# A nanobody against a Rieske domain protein, residue by residue

Our target is a Rieske domain-containing protein from unclassified candidate division NC10, and this is its sequence: MARLVKVGDINELTPGQGKLVQVDGQDIALFNVNGTYYAMGAVCPHEEGPLHEGEVDGDTIICPWHSYDFNVKTGECSVDSELRVTTYVVKTEGKDLLIEVA

Our binder is a nanobody of 120 residues, which starts out like this: QLQLVESGGGLVQPGGSLRLSCEASGFTISLRLMGWYRQAPGKQRELVAYIDIDGDTDYADSVKGRFTISRDNAKNTVYLQMNSLRPEDTAIYYCAKVTGDGGEEGLAYWGKGTPVTVSS

This is the structural model for those sequences.
Amino acid sequence: MARLVKVGDINELTPGQGKLVQVDGQDIALFNVNGTYYAMGAVCPHEEGPLHEGEVDGDTIICPWHSYDFNVKTGECSVDSELRVTTYVVKTEGKDLLIEVA
Amino acid sequence: QLQLVESGGGLVQPGGSLRLSCEASGFTISLRLMGWYRQAPGKQRELVAYIDIDGDTDYADSVKGRFTISRDNAKNTVYLQMNSLRPEDTAIYYCAKVTGDGGEEGLAYWGKGTPVTVSS
Repeated sequence: MARLVKVGDINELTPGQGKLVQVDGQDIALFNVNGTYYAMGAVCPHEEGPLHEGEVDGDTIICPWHSYDFNVKTGECSVDSELRVTTYVVKTEGKDLLIEVA
Repeated sequence: QLQLVESGGGLVQPGGSLRLSCEASGFTISLRLMGWYRQAPGKQRELVAYIDIDGDTDYADSVKGRFTISRDNAKNTVYLQMNSLRPEDTAIYYCAKVTGDGGEEGLAYWGKGTPVTVSS
């Protein structure tokens, strides 16, 4: 059964900005992509680079270490089908940002 | 949808010129390492030229002085100007978005390729 965890406030995350949060001891990156909020695992599966610090380019997050990029909706890497990150559903309730976790 | 579409290939005589274009969609080329690679029949794919995020370029020794990589960020397009073409330049040319430390040990997202034939 999924549960919702509050991880922040919409005012803390402007368009194009990423933010690191922790839920159940896991690092999760939040992004504001043109007013829509997305969440994915924050650890780049290539060599553990910090995805929350990555550049946002459309629906893609570019890892700052080696430029591996990941789709915020699917978690898929464009250059390696073996690399992916977990994605999470983000919901808003008033000003609250929430992540749906298992 | 990430996409790389190469064009401008064809049949050309030795000493001739071609300009290849690679139009990208689904990502911004100025935020990536971009390159041209080629593969002749029976040979391994090899780097021809690349351009980094800062606009710095590098070339394979076999094409230095004859080929020029460039980009137009407003059109999201990468070019390869190929001058003084020789029969050994015959190959399928691929545009690529490249990872790694400047194209060394990285991986690539490939375009579909555009064939170039240099022949009398």

Residues are numbered sequentially along each chain, without an antibody numbering scheme. Nothing here is measured: the structures are computer models, and every effect on binding is a prediction made from them.

## The site

The nanobody sits on a mixture of strands and loops. The target's strands supply acidic Glu55, Asp57 and Asp69, along with Thr60, Ile62, Ser67 and Tyr68. Its loops supply His46, Glu47, Trp65, His66, Ser78, Val79 and Asp80.

In the binder's first recognition loop, CDR1, Thr28 hydrogen-bonds to target Asp57, and Leu31 rests on target Asp57 and Ile62. Binder Arg32 also lies against that isoleucine and forms salt bridges with target Asp57 and Asp69. The binder's CDR3 reaches from target His66 across to target Asp80.

Each design is made from the best one so far, which we call the template, and is compared with it. All substitutions are in the binder.

## CDR3 and the surface around target Tyr68 and Val79

We begin with glycine 100 to leucine together with tyrosine 109 to tryptophan, and this design scores far below the template. In the template, Gly100 makes a backbone-to-backbone hydrogen bond with target His66, while Tyr109 only grazes target Ser78 and Val79. The variant cannot be placed reliably on the target, so we have no new contacts to inspect. Both substitutions add bulk, and either could be responsible.

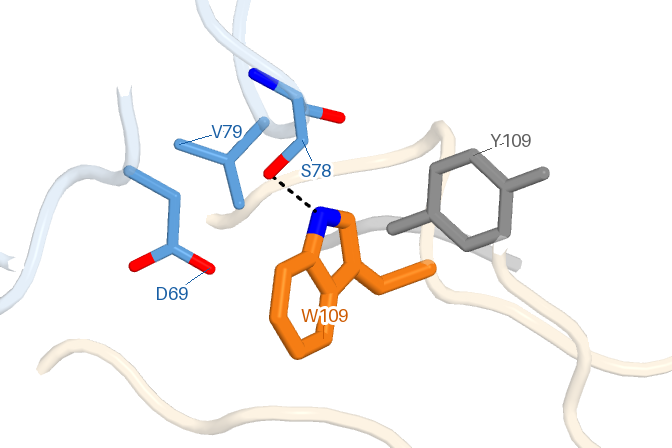
Tyrosine 109 to tryptophan near target Asp69, Ser78 and Val79, with the old side chain in gray, the new one in orange and the target's residues in blue. Here and below, any dashes link polar atoms that lie close in one sampled model; the discussion ignores those that don't recur across predictions.

Next come threonine 99 to histidine and leucine 107 to glycine. The predicted effect is strongly negative. Binder Thr99 ordinarily sits against target Tyr68 and Val79, and binder Leu107 against target Val79 and Asp80, so they share the valine between them. No dependable model of the new complex emerges. The histidine ring may fit badly, or glycine may leave a gap and loosen the loop.

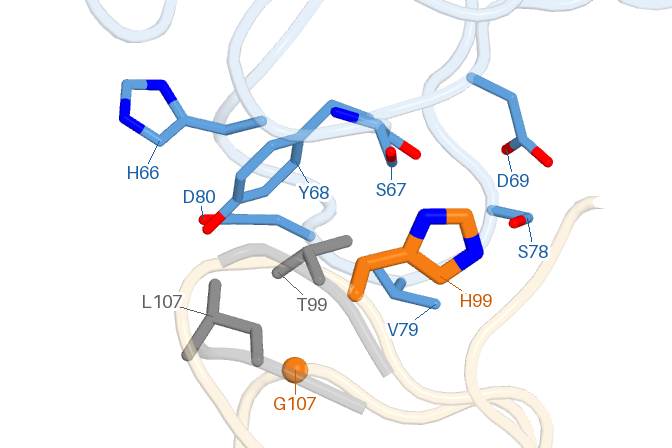
Threonine 99 to histidine and leucine 107 to glycine, with target residues including Tyr68, Val79 and Asp80.

Threonine 99 to leucine, on its own, gives a poorer predicted binder. You might expect a hydrophobic side chain to suit target Tyr68 and Val79, yet the binding position becomes uncertain. Threonine branches at its beta carbon, right beside the backbone, whereas leucine branches farther out, so the trouble may be shape.

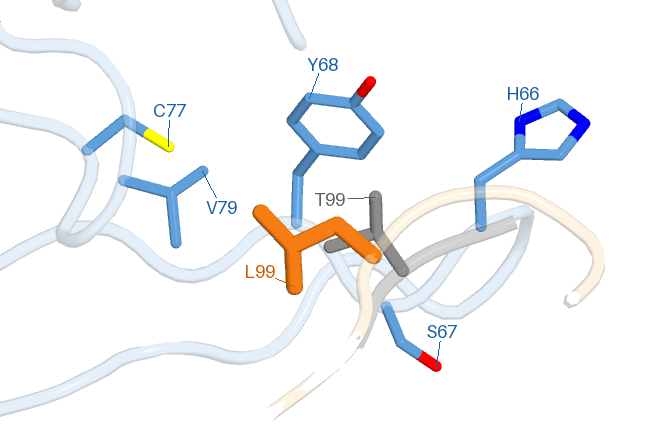
Threonine 99 to leucine beside target His66, Ser67, Tyr68, Cys77 and Val79.

With lysine 97 to phenylalanine, the nanobody is predicted to bind more weakly. The lysine forms a salt bridge with target Asp69 and a hydrogen bond with target Ser78, and a phenyl ring can do neither. We have no trustworthy structure for the variant, but leaving the aspartate without this positive partner is a likely cost.

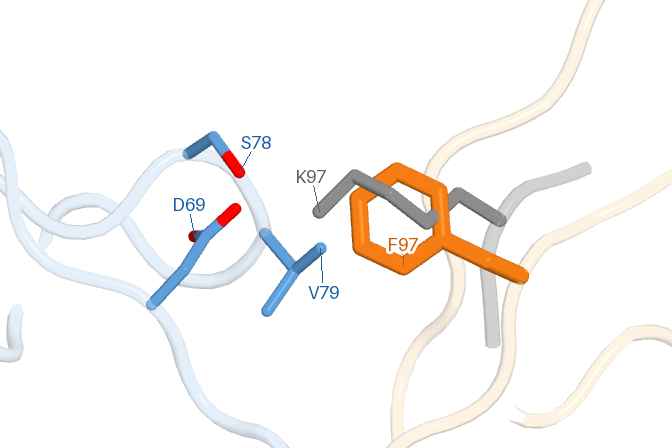
Lysine 97 to phenylalanine beside target Asp69, Ser78 and Val79.

Now take threonine 99 to isoleucine, which comes out about level with the template in the prediction. Isoleucine lies against target Tyr68 and Val79 just as threonine does. It shares threonine's beta branch but lacks the hydroxyl, which suggests that shape matters more here than polarity. The template keeps Thr99.

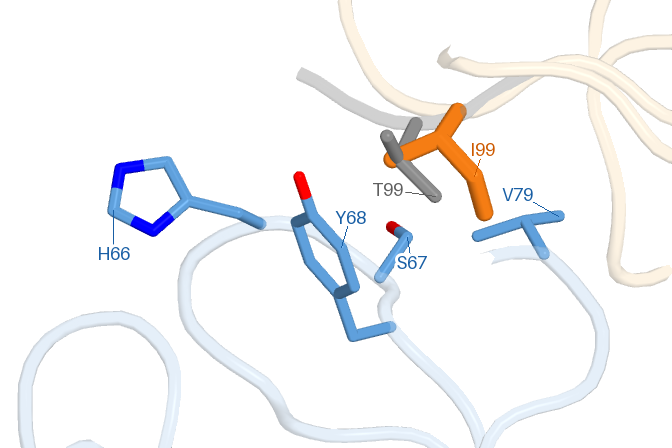
Threonine 99 to isoleucine with target His66, Ser67, Tyr68 and Val79.

Combining lysine 97 to arginine with threonine 99 to tyrosine puts the design behind in the prediction. Its placement is unresolved, so we reason from the template. Arginine keeps the charge that faces target Asp69 but has a broader tip, and tyrosine brings a large ring to threonine's place on target Tyr68 and Val79. This pair cannot tell us whether arginine alone would be tolerated.

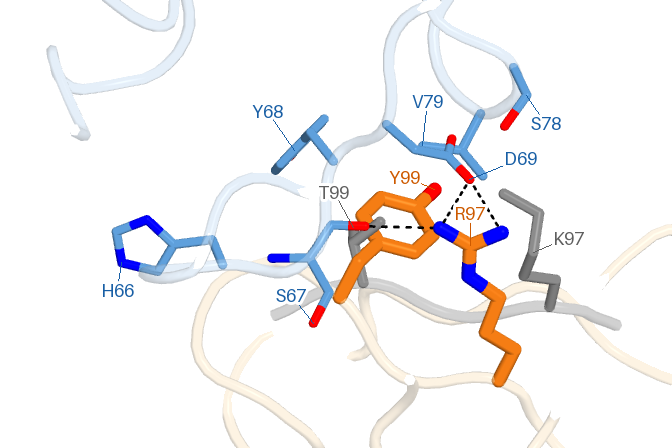
Lysine 97 to arginine and threonine 99 to tyrosine, with target Tyr68, Asp69, Ser78 and Val79 among the residues drawn.

## The target's histidines and the binder's CDR1

Glycine 100 to aspartate makes a better predicted binder. The backbone hydrogen bond to target His66 remains, and there is now a side chain to rest against that histidine. Next door, binder Asp101 gains packing and a hydrogen bond with target Tyr68. A short polar side chain plausibly suits the histidine's polar ring and helps settle this stretch of loop. This design becomes the template.

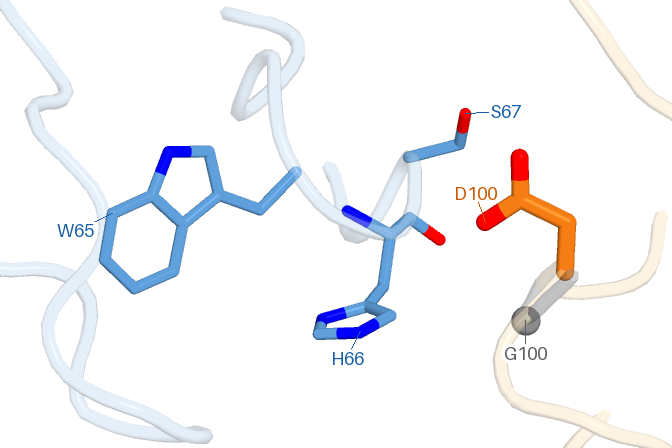
Glycine 100 to aspartate beside target Trp65, His66 and Ser67.

Over in CDR1, phenylalanine 27 to asparagine has a large negative predicted effect. The phenylalanine merely brushes target Asp57, so its contacts do not explain the loss, and the variant has no convincing placement. An aromatic residue here often supports the fold of CDR1, and it may be holding binder Thr28 and Arg32 in position.

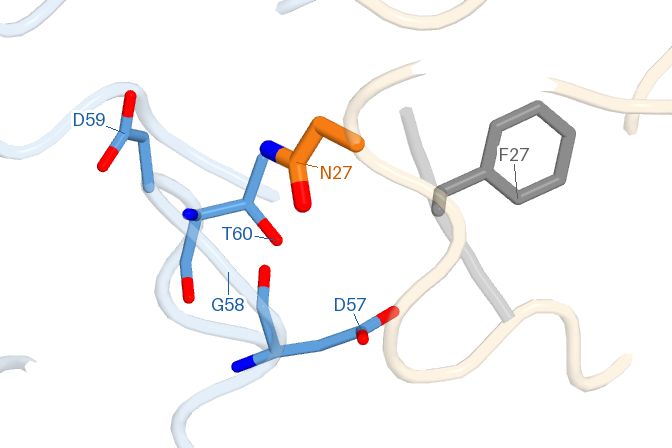
Phenylalanine 27 to asparagine, overlaid on the template's pose, near target Asp57, Gly58, Asp59 and Thr60.

A design carrying phenylalanine 27 to histidine and aspartate 100 to tyrosine scores below the template. Here the nanobody shifts. Its His27 meets target Thr60, while its Tyr100 lies on target His46 and His66 and trades the backbone hydrogen bond with His66 for one with target Tyr68. Binder Lys97 picks up target Val79, and binder Gly106 hydrogen-bonds to target Ser81. However, binder Thr99 leaves target Tyr68 and Val79, and binder Asp101 loses its hydrogen bond to that tyrosine. The new contacts apparently do not repay the lost ones.

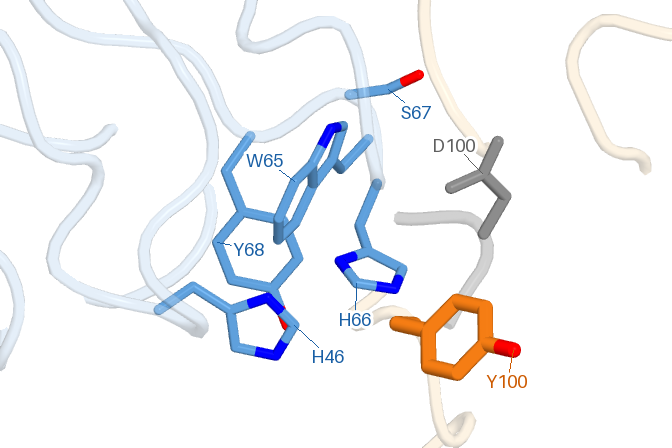
Aspartate 100 to tyrosine among target His46, Trp65, His66, Ser67 and Tyr68.

Next we have aspartate 101 to tyrosine with tyrosine 109 to phenylalanine, and the design is predicted to bind more tightly. Binder Asp101 touches and hydrogen-bonds to target His46 and Tyr68. The tyrosine replacing it lies against target His46 and His66 and hydrogen-bonds to the latter. At binder position 109, packing on target Ser78 fades to a light touch on Ser78 and Val79. Elsewhere, binder Asp100 gains a hydrogen bond to target Ser67, and binder Leu31 loses contact with target Ile62.

An aromatic ring against the histidines is an appealing explanation, as is less negative charge near an acidic site, but neither substitution is tested alone. Both go into the template.

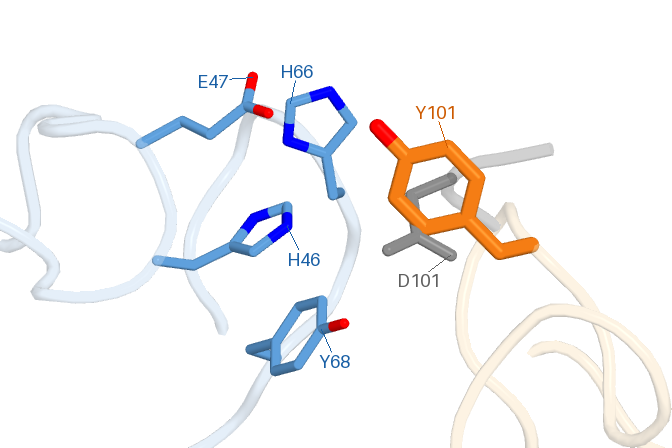
Aspartate 101 to tyrosine with target His46, Glu47, His66 and Tyr68.

Arginine 32 to tyrosine, paired with tyrosine 101 to threonine, comes out far behind in the prediction. In this template, Arg32 bridges target Asp57 and Asp69, hydrogen-bonds to target Thr60 and leans on target Ile62. Tyrosine cannot supply that charge, and threonine at 101 offers the target's histidines much less surface than a ring. With no clear bound arrangement to examine, we cannot divide the loss between them.

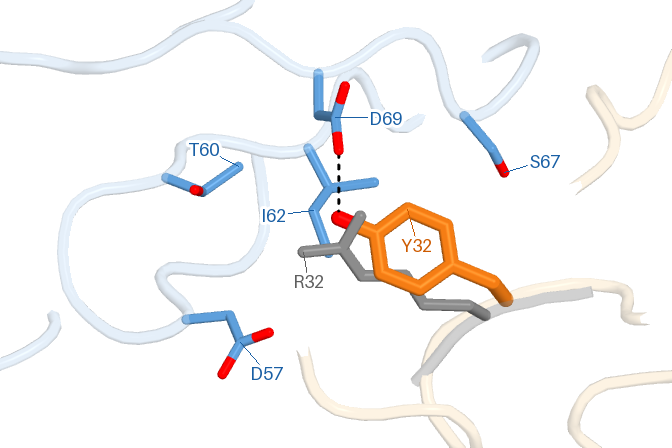
Arginine 32 to tyrosine with target Asp57, Thr60, Ile62, Ser67 and Asp69.

For leucine 31 to lysine with tyrosine 101 to phenylalanine, the predicted effect is roughly neutral. Lysine keeps leucine's contact with target Glu55 and Asp57 and adds a salt bridge to the glutamate. Phenylalanine rests on target His46, His66 and Tyr68, but loses the hydrogen bond to His66. A gain and a loss may cancel, or both may be small, as exposed salt bridges often are. The template is unchanged.

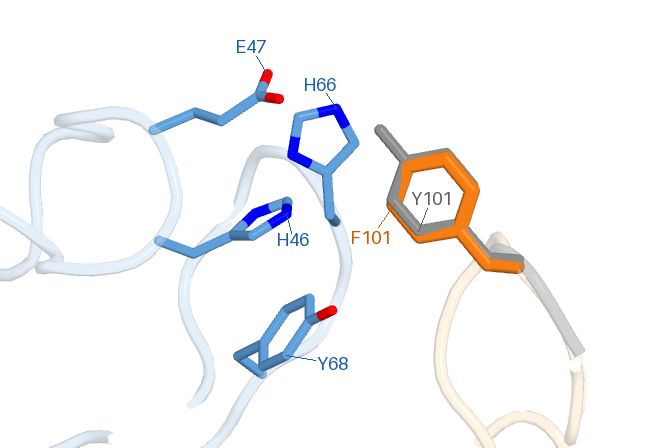
Tyrosine 101 to phenylalanine with target His46, Glu47, His66 and Tyr68.

## The target's Ser78 to Asp80 loop and the rim of the site

Lysine 97 to asparagine together with leucine 107 to phenylalanine gives a much poorer predicted binder. The modelling does not settle on how it sits. Asparagine is neutral and shorter than lysine, so it cannot keep the salt bridge to target Asp69, and phenylalanine may crowd leucine's place on target Val79 and Asp80. The result fits a need for lysine at 97 without isolating it.

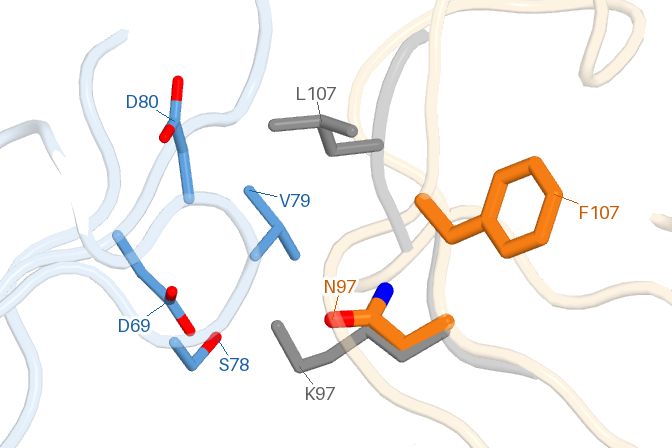
Lysine 97 to asparagine and leucine 107 to phenylalanine, overlaid on the template's pose, with target Asp69, Ser78, Val79 and Asp80.

The single substitution glycine 26 to arginine scores far below the template. This glycine has no consistent contact with the target, and the variant's position is uncertain, so contacts offer no explanation. Glycine can adopt backbone angles that other residues resist, and the start of CDR1 may depend on that.

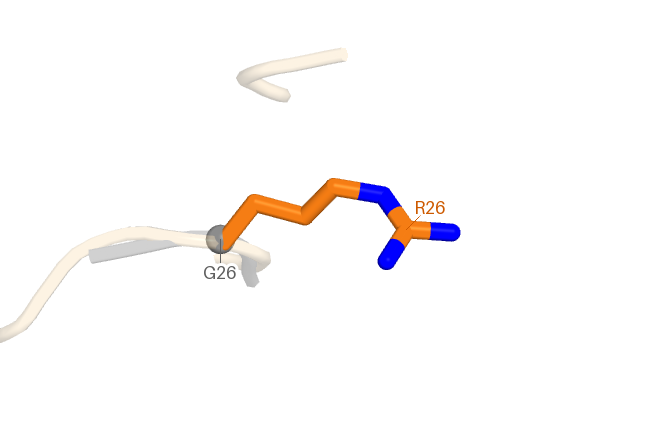
Glycine 26 to arginine, with no target residue near enough to be drawn.

With isoleucine 53 to threonine and leucine 107 to asparagine, the design comes out ahead in the prediction. Binder position 53, in CDR2, makes no lasting contact with the target before or after. At 107, leucine's packing on target Val79 and Asp80 gives way to a hydrogen bond from asparagine to target Tyr68, and binder Tyr101 now rests on that tyrosine too. A small amide is a natural partner for a tyrosine hydroxyl, which may explain the gain, although an indirect effect from position 53 is possible. Both substitutions carry forward.

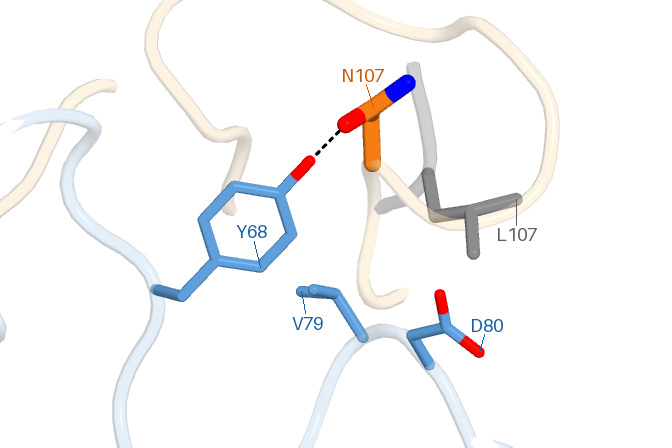
Leucine 107 to asparagine beside target Tyr68, Val79 and Asp80.

Then comes glycine 106 to aspartate with asparagine 107 to leucine, and the predicted effect is negative. Binder Gly106 skims target Tyr68, Val79 and Asp80, whereas aspartate there skims only the valine. The restored leucine makes only glancing contact with the same patch, the hydrogen bond to target Tyr68 is gone, and binder Tyr101 no longer rests on that residue. This supports a role for Asn107, though a new negative charge near target Asp80 could also hurt.

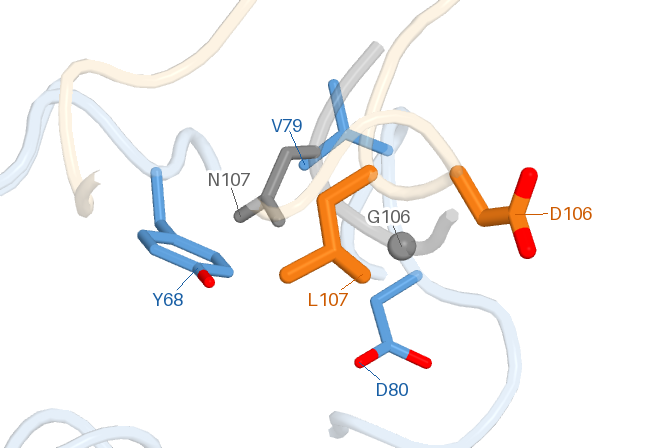
Glycine 106 to aspartate and asparagine 107 to leucine beside target Tyr68, Val79 and Asp80.

## The target's strands, from Glu55 to Asp69

A design with leucine 31 to tyrosine and arginine 32 to tyrosine is predicted to bind far more weakly. It yields no credible complex. Neutral rings replace both the leucine lying on target Glu55 and Asp57 and the arginine pairing with target Asp57 and Asp69. Losing the positive charge over this acidic surface is a likely cause, and crowding may add to it.

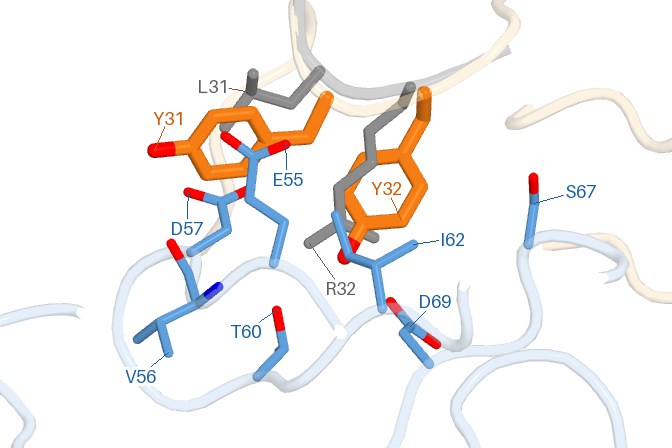
Leucine 31 to tyrosine and arginine 32 to tyrosine, overlaid on the template's pose, with target residues including Glu55, Asp57, Ile62 and Asp69.

Arginine 32 to tyrosine appears again, now with threonine 99 to glutamate, and the design falls far behind in the prediction. We cannot say where it would sit. It gives up arginine's salt bridges and puts an acid where threonine meets target Tyr68 and Val79. Every design with tyrosine at 32 fares very badly, which points to the arginine, although each carries another substitution as well.

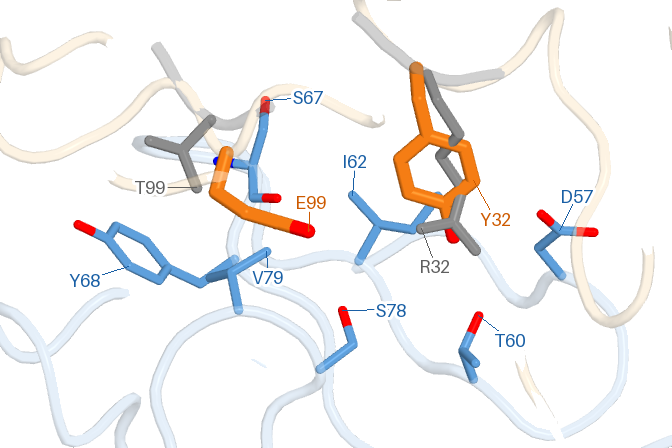
Arginine 32 to tyrosine and threonine 99 to glutamate, with target residues including Asp57, Thr60, Ile62, Tyr68 and Val79.

Threonine 99 to tyrosine with aspartate 100 to threonine makes a far poorer predicted binder. Its bound geometry is also in doubt. Tyrosine may be too large for threonine's place on target Tyr68 and Val79, while a branched residue at 100 could disturb the hydrogen bonds that aspartate makes with target His66 and Ser67. The template stays as it is.

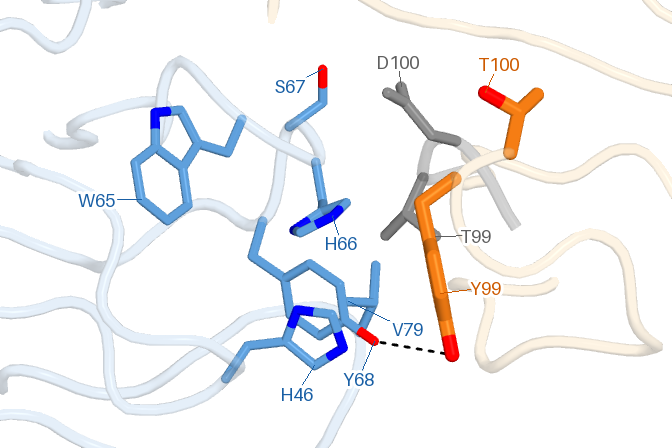
Threonine 99 to tyrosine and aspartate 100 to threonine, with target residues including His66, Ser67, Tyr68 and Val79.

## The whole interface

The best design overall combines isoleucine 53 to threonine, glycine 100 to aspartate, aspartate 101 to tyrosine, leucine 107 to asparagine and tyrosine 109 to phenylalanine. It scores far above the starting nanobody, and its interface is predicted with moderate confidence.

Here is its sequence: QLQLVESGGGLVQPGGSLRLSCEASGFTISLRLMGWYRQAPGKQRELVAYIDTDGDTDYADSVKGRFTISRDNAKNTVYLQMNSLRPEDTAIYYCAKVTDYGGEEGNAFWGKGTPVTVSS

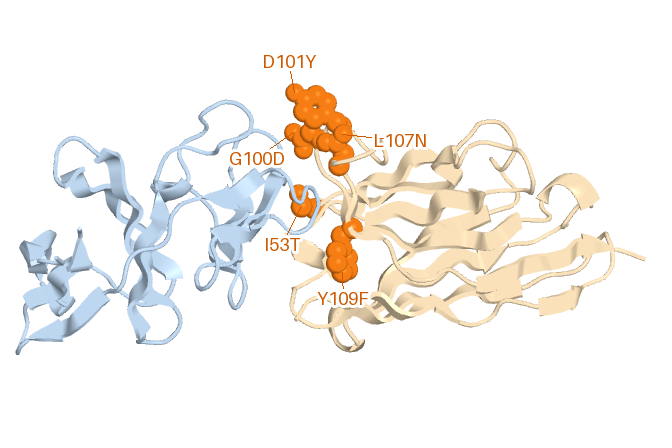
The whole final complex, with the target in pale blue, the binder in pale orange and the side chains that differ from the start as orange spheres.

So what does this target want from a binder? Over its acidic strands, the predictions favor positive charge: binder Arg32 reaching target Asp57 and Asp69, and binder Lys97 reaching target Asp69 and Ser78. Binder Thr28 adds hydrogen bonding to target Asp57, though it is never varied, and binder position 31 appears to accept leucine or lysine.

Along the binder's CDR3, they favor a compact, beta-branched residue at 99, threonine or isoleucine, against target Tyr68 and Val79. At 100 they favor aspartate, with the backbone bond to target His66 intact. Paired substitutions suggest, less firmly, an aromatic ring at 101 against target His46 and His66, and a small hydrogen-bonding side chain at 107 facing target Tyr68. Binder Phe109 rests on target Ser78 in the final model, but its own contribution is unknown.

The predictions argue against removing the binder's positive charges at 32 and 97, against leucine at 99, and, from paired substitutions only, against rings or an acid at 99 and bulky residues at 100. They also favor keeping binder Gly26 and Phe27, which have little or no contact with the target but may give CDR1 its shape.